Researcher: One asparagine, near the start of a helix, stands out on this target, the DUF4369 domain-containing protein from Pedobacter yulinensis. The binder is a nanobody, and both chains are numbered sequentially.
Target sequence: MTVKTIRCYVLLSVIISIGLGCKKAVQVQPPVKGDLKINLLGNMVPQTFDIENGMFAVIQFKGSHLKYRFDLNRIDANYYVGLLAAAQKTSTTIKVYVTKQTEIVSMEK
Starting nanobody: QVQLQESGGGLVQAGGSLRLSCAASGSSSEIENAGWYRQAPGKQREFVAISVDLKLLYAGSVKGRFTISRDNAKNTVYLQMNSLEPEDTAVYYCNVVYRDRDYWGQGTQVTVSA

Modelled complex:
Amino acid sequence: MTVKTIRCYVLLSVIISIGLGCKKAVQVQPPVKGDLKINLLGNMVPQTFDIENGMFAVIQFKGSHLKYRFDLNRIDANYYVGLLAAAQKTSTTIKVYVTKQTEIVSMEK
Amino acid sequence: QVQLQESGGGLVQAGGSLRLSCAASGSSSEIENAGWYRQAPGKQREFVAISVDLKLLYAGSVKGRFTISRDNAKNTVYLQMNSLEPEDTAVYYCNVVYRDRDYWGQGTQVTVSA
Repeated sequence: MTVKTIRCYVLLSVIISIGLGCKKAVQVQPPVKGDLKINLLGNMVPQTFDIENGMFAVIQFKGSHLKYRFDLNRIDANYYVGLLAAAQKTSTTIKVYVTKQTEIVSMEK
Repeated sequence: QVQLQESGGGLVQAGGSLRLSCAASGSSSEIENAGWYRQAPGKQREFVAISVDLKLLYAGSVKGRFTISRDNAKNTVYLQMNSLEPEDTAVYYCNVVYRDRDYWGQGTQVTVSA
């Protein structure tokens, strides 16, 4: 079982209860509250990538006017920041999942 | 497997400086991304700094005072901490990514006295 597989089972605020049978929605995590819905944003190319208030990465994707936020306090933040930076550098897509329209909860190559 | 060894923590007076080091071993490849986090007693762990490619990201509370850097030849990550304040007192954790896996150090204590 690789670290990739483990990451399917996100999370956090006492979250991660779903181990090896990951169903992907899992980041699990969520946070997660029963009233939060995770939506597939799509295959996106990061255009800008900055930090706001010292706590969030702020991303704009090609073709969108919206600013998306990613929580840097997550235990897996360094990994996801790496995906964003690589995709920005090479102008390639990453598959992005969000909640509340603009809060990034996970990404996939 | 990559193993991380942190060092450089300790007791320092406010206004002082410390340099933390995090040496990665057990891998022949360079570190992909590196970060520092910290956790004060009774608080949640918080982001301090991340180095990925040419981007350097800092928490607002440390920007201008702390500098993350890397020496890829030594597979070592550093955190230079200047102008330390009592509020910087915490256990500092190194975090690196190698081949799509996160690795964490054991933590090193930094204590800043008034």
The asparagine is the target's Asn78. What meets it in the starting design?

Modeller: Two binder residues hydrogen-bond to it: Asn33 in CDR1 and Asn95 in CDR3. Ile50 and Val97 pack beside them. Farther out, the binder's Asp53 and Asp100 form salt bridges with the target's Lys89 and Lys109, while Leu57 covers Phe49, Ile51 and Val81. All of this, like every outcome we discuss, is computed from predicted structures and scored at the interface, not measured. The starting design is the first reference.

Researcher: Take CDR2 first. What does Lys55→Tyr do, trading a charged chain for an aromatic one?

Modeller: Predicted affinity is about unchanged, so the reference stays. Lys55 packs against the target's Phe49. Tyr55 does too, and adds a hydrogen bond to Gln88. The contacts don't show why that extra bond brings no gain.

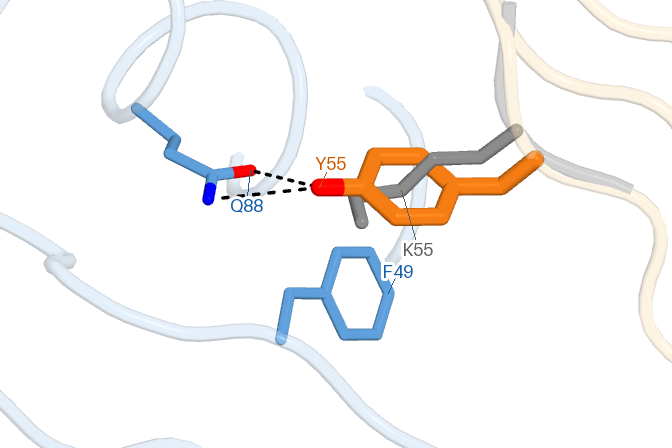
Close-up of Lys55→Tyr with the target's Phe49 and Gln88; the old side chain is gray, the new one orange and the target's residues blue. Dashes in these pictures mark polar contacts in a single prediction; some don't hold up in repeat predictions, and the text doesn't count them.

Researcher: In CDR3, how does Val97→Leu fare, one hydrophobic residue for a larger one?

Modeller: The modelled interaction gets weaker, and the reference is kept. Val97 packs on the target's Asn78 and Tyr79, whereas Leu97 only grazes Asn78 and Gly82. Nearby, Ile50 loses its packing on Asn78 and Leu57 its packing on Val81. Probably the larger side chain fits poorly in this tight spot.

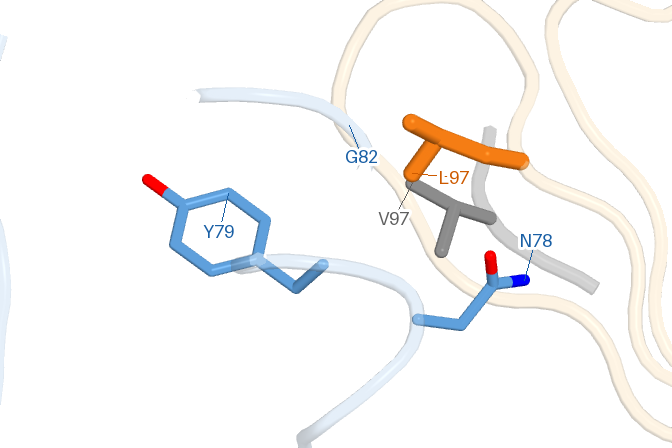
Close-up of Val97→Leu with the target's Asn78, Tyr79 and Gly82.

Researcher: Next, a double mutant: Asn33→Ser in CDR1 with Arg101→Lys in CDR3. Does the pair matter?

Modeller: Hardly; it is expected to bind about as well as the reference, which stays. The side chain of Asn33 hydrogen-bonds to the backbone of the target's Asn78; Ser33 bonds to Asn78's side chain instead. Residue 101 has no lasting contact in either form, and Leu57 stops packing on Phe49. Serine is still polar, which may be why the link to Asn78 survives.

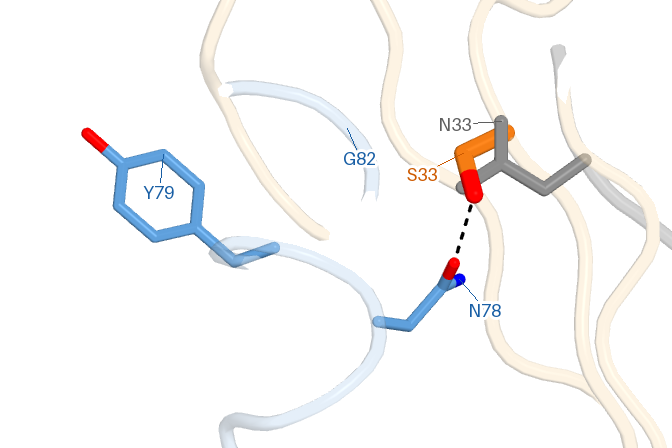
Close-up of Asn33→Ser with the target's Asn78, Tyr79 and Gly82.

Researcher: What if two side chains grow at once, Gly35→Phe in CDR1 and Val52→Met in CDR2?

Modeller: Predicted affinity is far lower, and the reference holds. Gly35 just brushes the target's Asn78, and Val52 packs on Val81 and Ala85. With both changes, the model finds no binding arrangement it can trust, so there are no new contacts to read. Added bulk in a close-fitting region is a likely cause, but the two changes can't be separated.

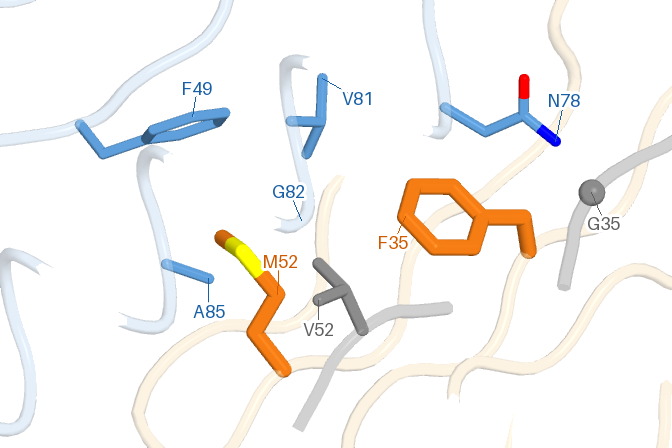
Close-up of Val52→Met and Gly35→Phe with the target's Phe49, Asn78, Val81, Gly82 and Ala85.

Researcher: And Ala34→Gln in CDR1 together with Asp100→Glu in CDR3?

Modeller: There is no real difference in predicted affinity, and the reference remains. Glu100 keeps Asp100's salt bridge with the target's Lys109 and also packs on Tyr79. Residue 34 skims Asn78 before and after. Elsewhere, Phe47 loses packing on Asn73, Val52 loses packing on Val81, and Asn95 loses its backbone hydrogen bond to Asn78. Keeping the negative charge at 100 may help offset those losses.

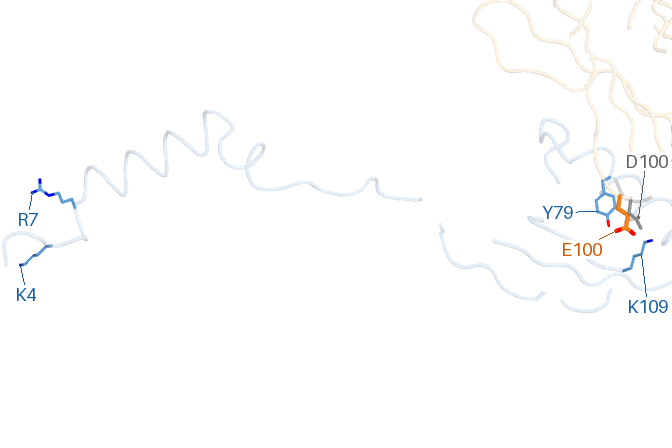
Close-up of Asp100→Glu with the target's Lys4, Arg7, Tyr79 and Lys109.

Researcher: Now Leu54→Asp in CDR2 with Asp102→Trp in CDR3. One gains a charge, the other loses one.

Modeller: This mutant is expected to be a stronger binder, and it becomes the new reference, carrying both changes. Asp102 only touches the edges of the target's Ile75, Asp76 and Tyr79; Trp102 packs on all three and on Cys22. Asp54, like Leu54, has no steady partner. There are costs: Val52 no longer packs on Val81, Asp53 loses its salt bridge with Lys89, and Arg101 comes close to the like-charged Lys23. Trp102's broad surface is the likelier source of the gain, though the pair was not split.

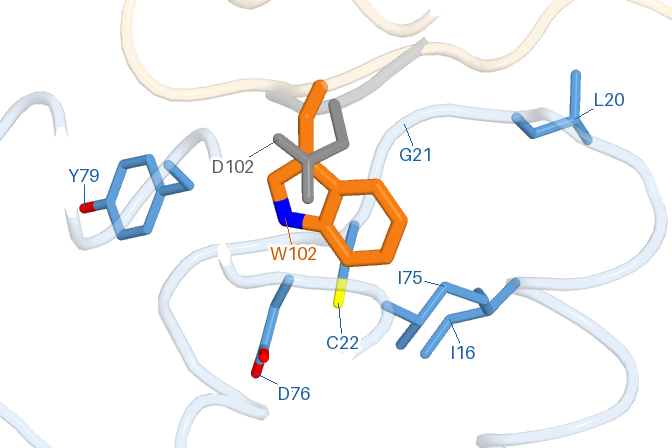
Close-up of Asp102→Trp, the old binder laid onto the new pose, with the target's Ile16, Leu20, Gly21, Cys22, Ile75, Asp76 and Tyr79.

Researcher: On that reference, what does Ala59→Gln do at the end of CDR2?

Modeller: Very little: predicted affinity stays level and the reference is unchanged. Both Ala59 and Gln59 just graze the target's Gly54. Arg101 is no longer crowded against Lys23, yet that brings no visible benefit. Position 59 seems too marginal for a longer polar chain to matter.

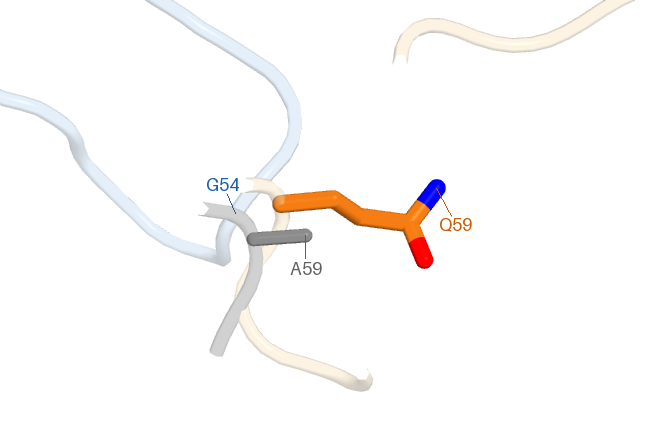
Close-up of Ala59→Gln with the target's Gly54.

Researcher: Could an aromatic residue serve at position 100 in CDR3? The change is Asp100→Trp.

Modeller: Predicted affinity is lower, so the reference stands. In this pose Asp100 lightly touches the target's Lys24 and Tyr79. Trp100 makes more contact, packing on Tyr79 and Lys109, and Arg101 moves away from Lys23. More contact with a weaker prediction suggests that a negative charge matters here, close to target lysines.

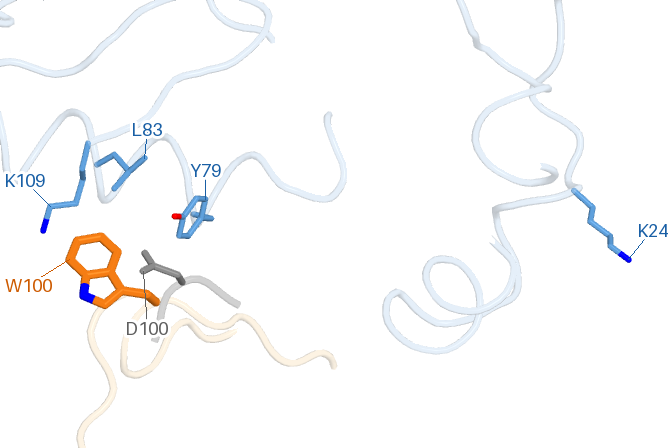
Close-up of Asp100→Trp with the target's Lys24, Tyr79, Leu83 and Lys109.

Researcher: Then Ala34→Met in CDR1 plus Tyr103→Thr in CDR3?

Modeller: The modelled interaction is about as strong as before, and the reference is kept. Tyr103 packs on the target's Gly21, and Thr103 has no lasting contact. Met34 skims Asn78 just as Ala34 does. Asn33 gains a hydrogen bond to Asn78, and Arg101 no longer sits near Lys23. Those shifts may make up for the lost tyrosine contact.

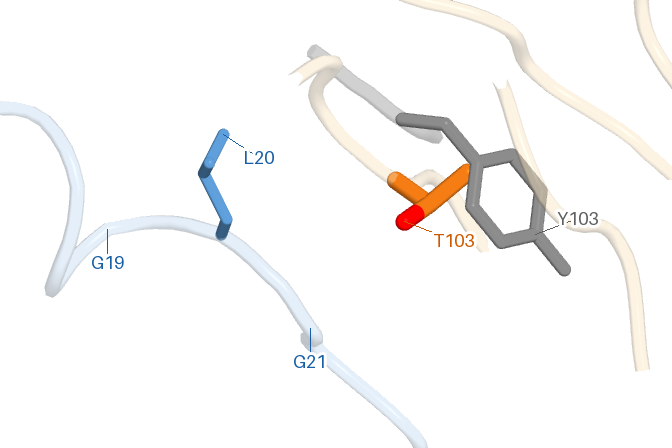
Close-up of Tyr103→Thr with the target's Gly19, Leu20 and Gly21.

Researcher: Back to position 97, with Val97→His alone. Does a polar ring suit it?

Modeller: It is expected to be a much weaker binder, and the reference stays. Val97 packs on the target's Asn78 and Tyr79; with His97 the model offers no dependable placement of the binder. A bulkier, more polar side chain probably suits this packed spot badly.

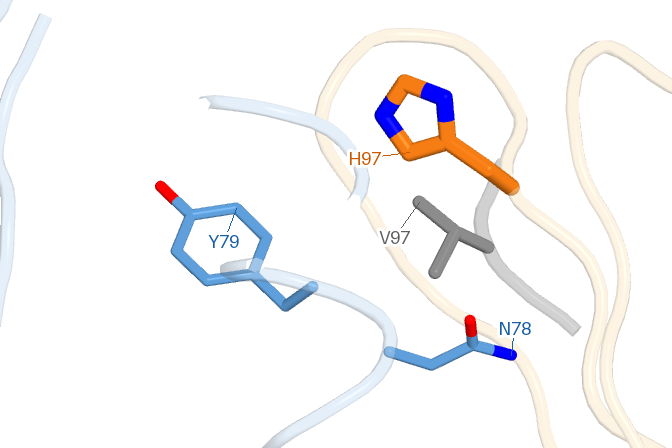
Close-up of Val97→His with the target's Asn78 and Tyr79.

Researcher: And if position 97 shrinks instead? The mutant pairs Val97→Ala with Val52→Thr in CDR2.

Modeller: Predicted affinity barely moves, and the reference is retained. Ala97 still packs on the target's Tyr79 but no longer on Asn78, while Thr52 keeps Val52's packing on Ala85. The whole pose shifts, and Asn33 now bonds to Asn78 through its backbone rather than its side chain. Small side chains seem tolerable at both places, at least together.

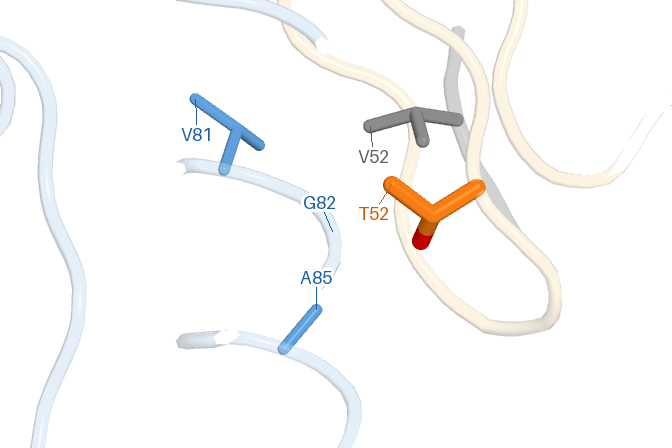
Close-up of Val52→Thr with the target's Val81, Gly82 and Ala85.

Researcher: What about Val52→Leu in CDR2 with Trp102→Glu in CDR3?

Modeller: The prediction is again about even with the reference, which does not change. Leu52 trades packing on the target's Ala85 for packing on Phe49 and Val81. Glu102 keeps Asp76 and Tyr79 but gives up Cys22 and Ile75, and Leu57 leaves Phe49. Perhaps the new hydrophobic contacts at 52 offset what 102 loses; the pair can't settle it.

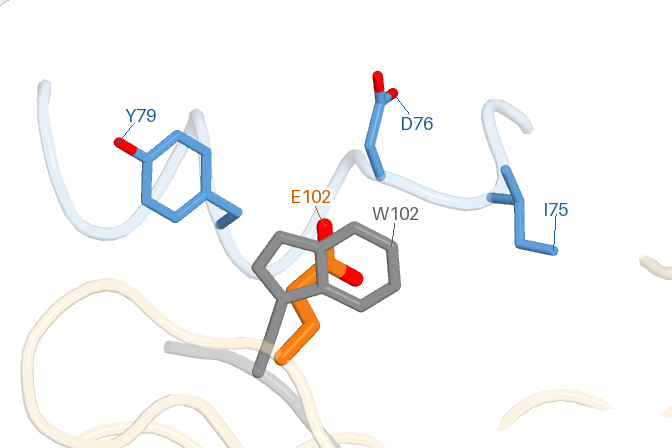
Close-up of Trp102→Glu, the old binder laid onto the new pose, with the target's Ile75, Asp76 and Tyr79.

Researcher: Two CDR3 changes next: Asn95→Gly and Asp100→Tyr.

Modeller: Predicted affinity drops sharply, and the reference remains. Asn95 hydrogen-bonds to the target's Asn78 through both backbone and side chain, and Asp100 lies near Lys24 and Tyr79. The mutant has no reliable modelled pose. Glycine has no side chain to bond with and tyrosine lacks aspartate's charge, so either change could contribute.

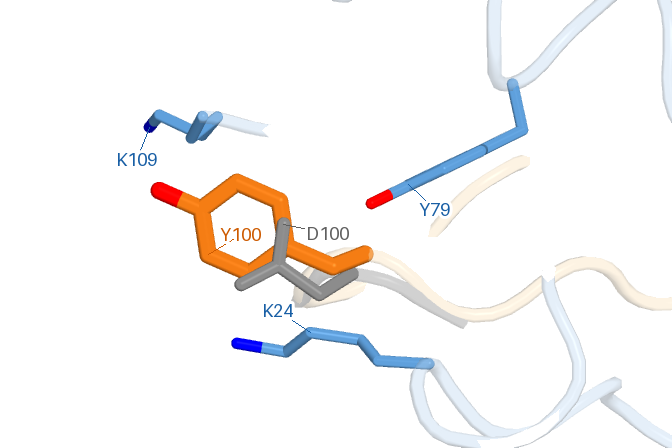
Close-up of Asp100→Tyr, the mutant laid onto the earlier design's pose, with the target's Lys24, Tyr79 and Lys109.

Researcher: How about Asn33→Gly in CDR1 with Leu57→Tyr in CDR2?

Modeller: The modelled interaction is far weaker, leaving the reference in place. Asn33's side chain bonds to the backbone of the target's Asn78, and Leu57 packs on Phe49 and Ile51. After the changes, no credible docked position emerges. Gly33 cannot supply a side-chain bond and Tyr57 is bulkier than leucine; which one does the damage is unknown.

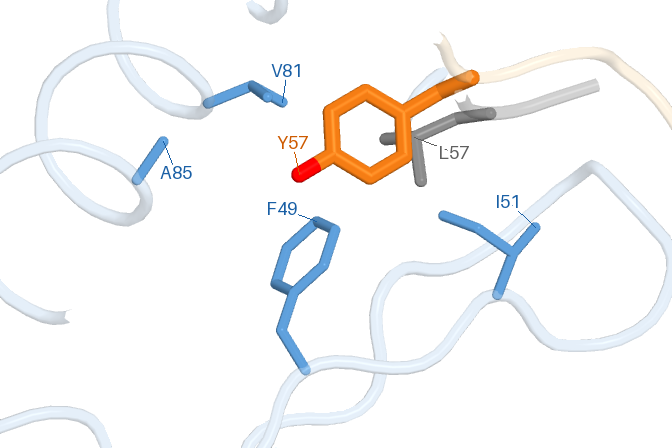
Close-up of Leu57→Tyr with the target's Phe49, Ile51, Val81 and Ala85.

Researcher: Does Asn33→Ser do anything alongside Val97→Ile?

Modeller: That mutant is expected to be a weaker binder, so the reference stays. Ser33 bonds to the target's Asn78 through backbone and side chain, and Ile97 packs on Asn78 and Tyr79 as Val97 does. Phe47 gains packing on Ile51 while Leu57 loses it. These contacts don't account for the drop; isoleucine's extra bulk is only a possible reason.

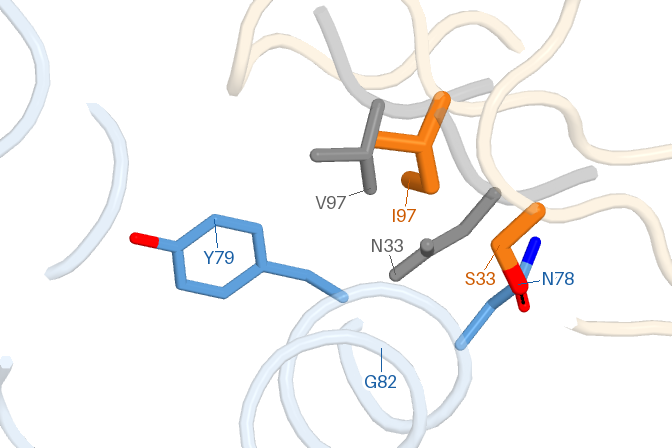
Close-up of Val97→Ile and Asn33→Ser with the target's Asn78, Tyr79 and Gly82.

Researcher: Consider Ala34→Pro in CDR1 with Asp53→Glu in CDR2.

Modeller: Predicted affinity is higher, and both changes enter the new reference. Asp53 merely brushes the target's Ala85, Ala86 and Lys89; Glu53 packs on all three and forms a salt bridge with Lys89. Asp54 now pairs with Lys89 as well, Val52 packs on Val81, and Asn33 gains a backbone bond to Asn78. Pro34 loses the light touch on Asn78. Glutamate's longer reach plausibly helps, but proline's share is unknown.

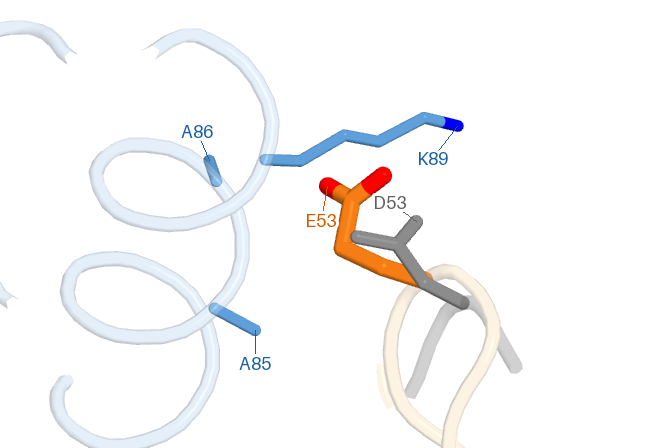
Close-up of Asp53→Glu with the target's Ala85, Ala86 and Lys89.

Researcher: On this reference, what does Asn33→Ser do by itself?

Modeller: It gives a stronger modelled interaction and becomes the reference. Ser33 keeps the backbone hydrogen bond to the target's Asn78 but loses Asn33's side-chain bond and packing. In return, Tyr37 packs on Asn78, Gly60 bonds backbone to backbone with Glu52, and Lys63 forms a salt bridge with Glu52. Val52 leaves Val81, and Lys55 leaves Phe49. The smaller serine may make room for Tyr37.

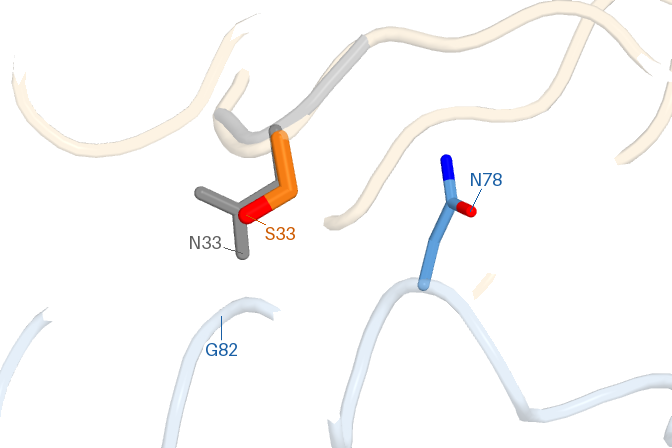
Close-up of Asn33→Ser, the old binder laid onto the new pose, with the target's Asn78 and Gly82.

Researcher: Where does that leave the design overall?

Modeller: This reference is the best of the series, with predicted affinity far higher than the starting design's. It carries Asn33→Ser, Ala34→Pro, Asp53→Glu, Leu54→Asp and Asp102→Trp.
Final nanobody: QVQLQESGGGLVQAGGSLRLSCAASGSSSEIESPGWYRQAPGKQREFVAISVEDKLLYAGSVKGRFTISRDNAKNTVYLQMNSLEPEDTAVYYCNVVYRDRWYWGQGTQVTVSA

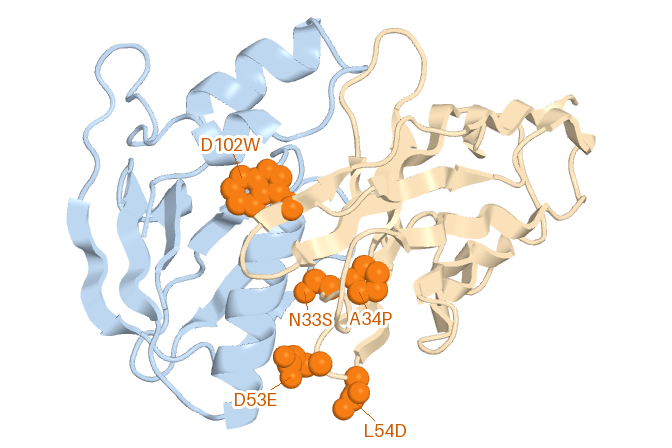
The whole final complex, target pale blue and binder pale orange, with the side chains that differ from the start as orange spheres.

Researcher: So what does this target want from a binder?

Modeller: The predictions favor a polar grip on the target's Asn78. Asn95 supplies hydrogen bonds there, and its one replacement, glycine, fails alongside Asp100→Tyr. At 33, serine helps in the latest background, but not when paired with Arg101→Lys or Val97→Ile earlier; glycine is a risk.

Position 97 favors a compact hydrophobic residue. Valine is best supported, alanine is tolerated in a pair, and leucine and histidine are best avoided.

Acids suit the lysines. Keep aspartate or glutamate at 100, not tryptophan. Near Lys89, Glu53 and Asp54 both form salt bridges, though each arrived with a partner change.

At 102, tryptophan covers Ile75, Asp76 and Tyr79, but glutamate holds level when paired with Val52→Leu, so the aromatic ring may not be essential. Leu57 covers Phe49 and Ile51, and tyrosine there is doubtful. Position 52 accepts small or medium hydrophobic residues, or threonine, in the pairs tried; be wary of methionine there with phenylalanine at 35. Positions 55 and 59 look forgiving. Phe47, Arg45 and Trp104 also touch the target, but no change tests them.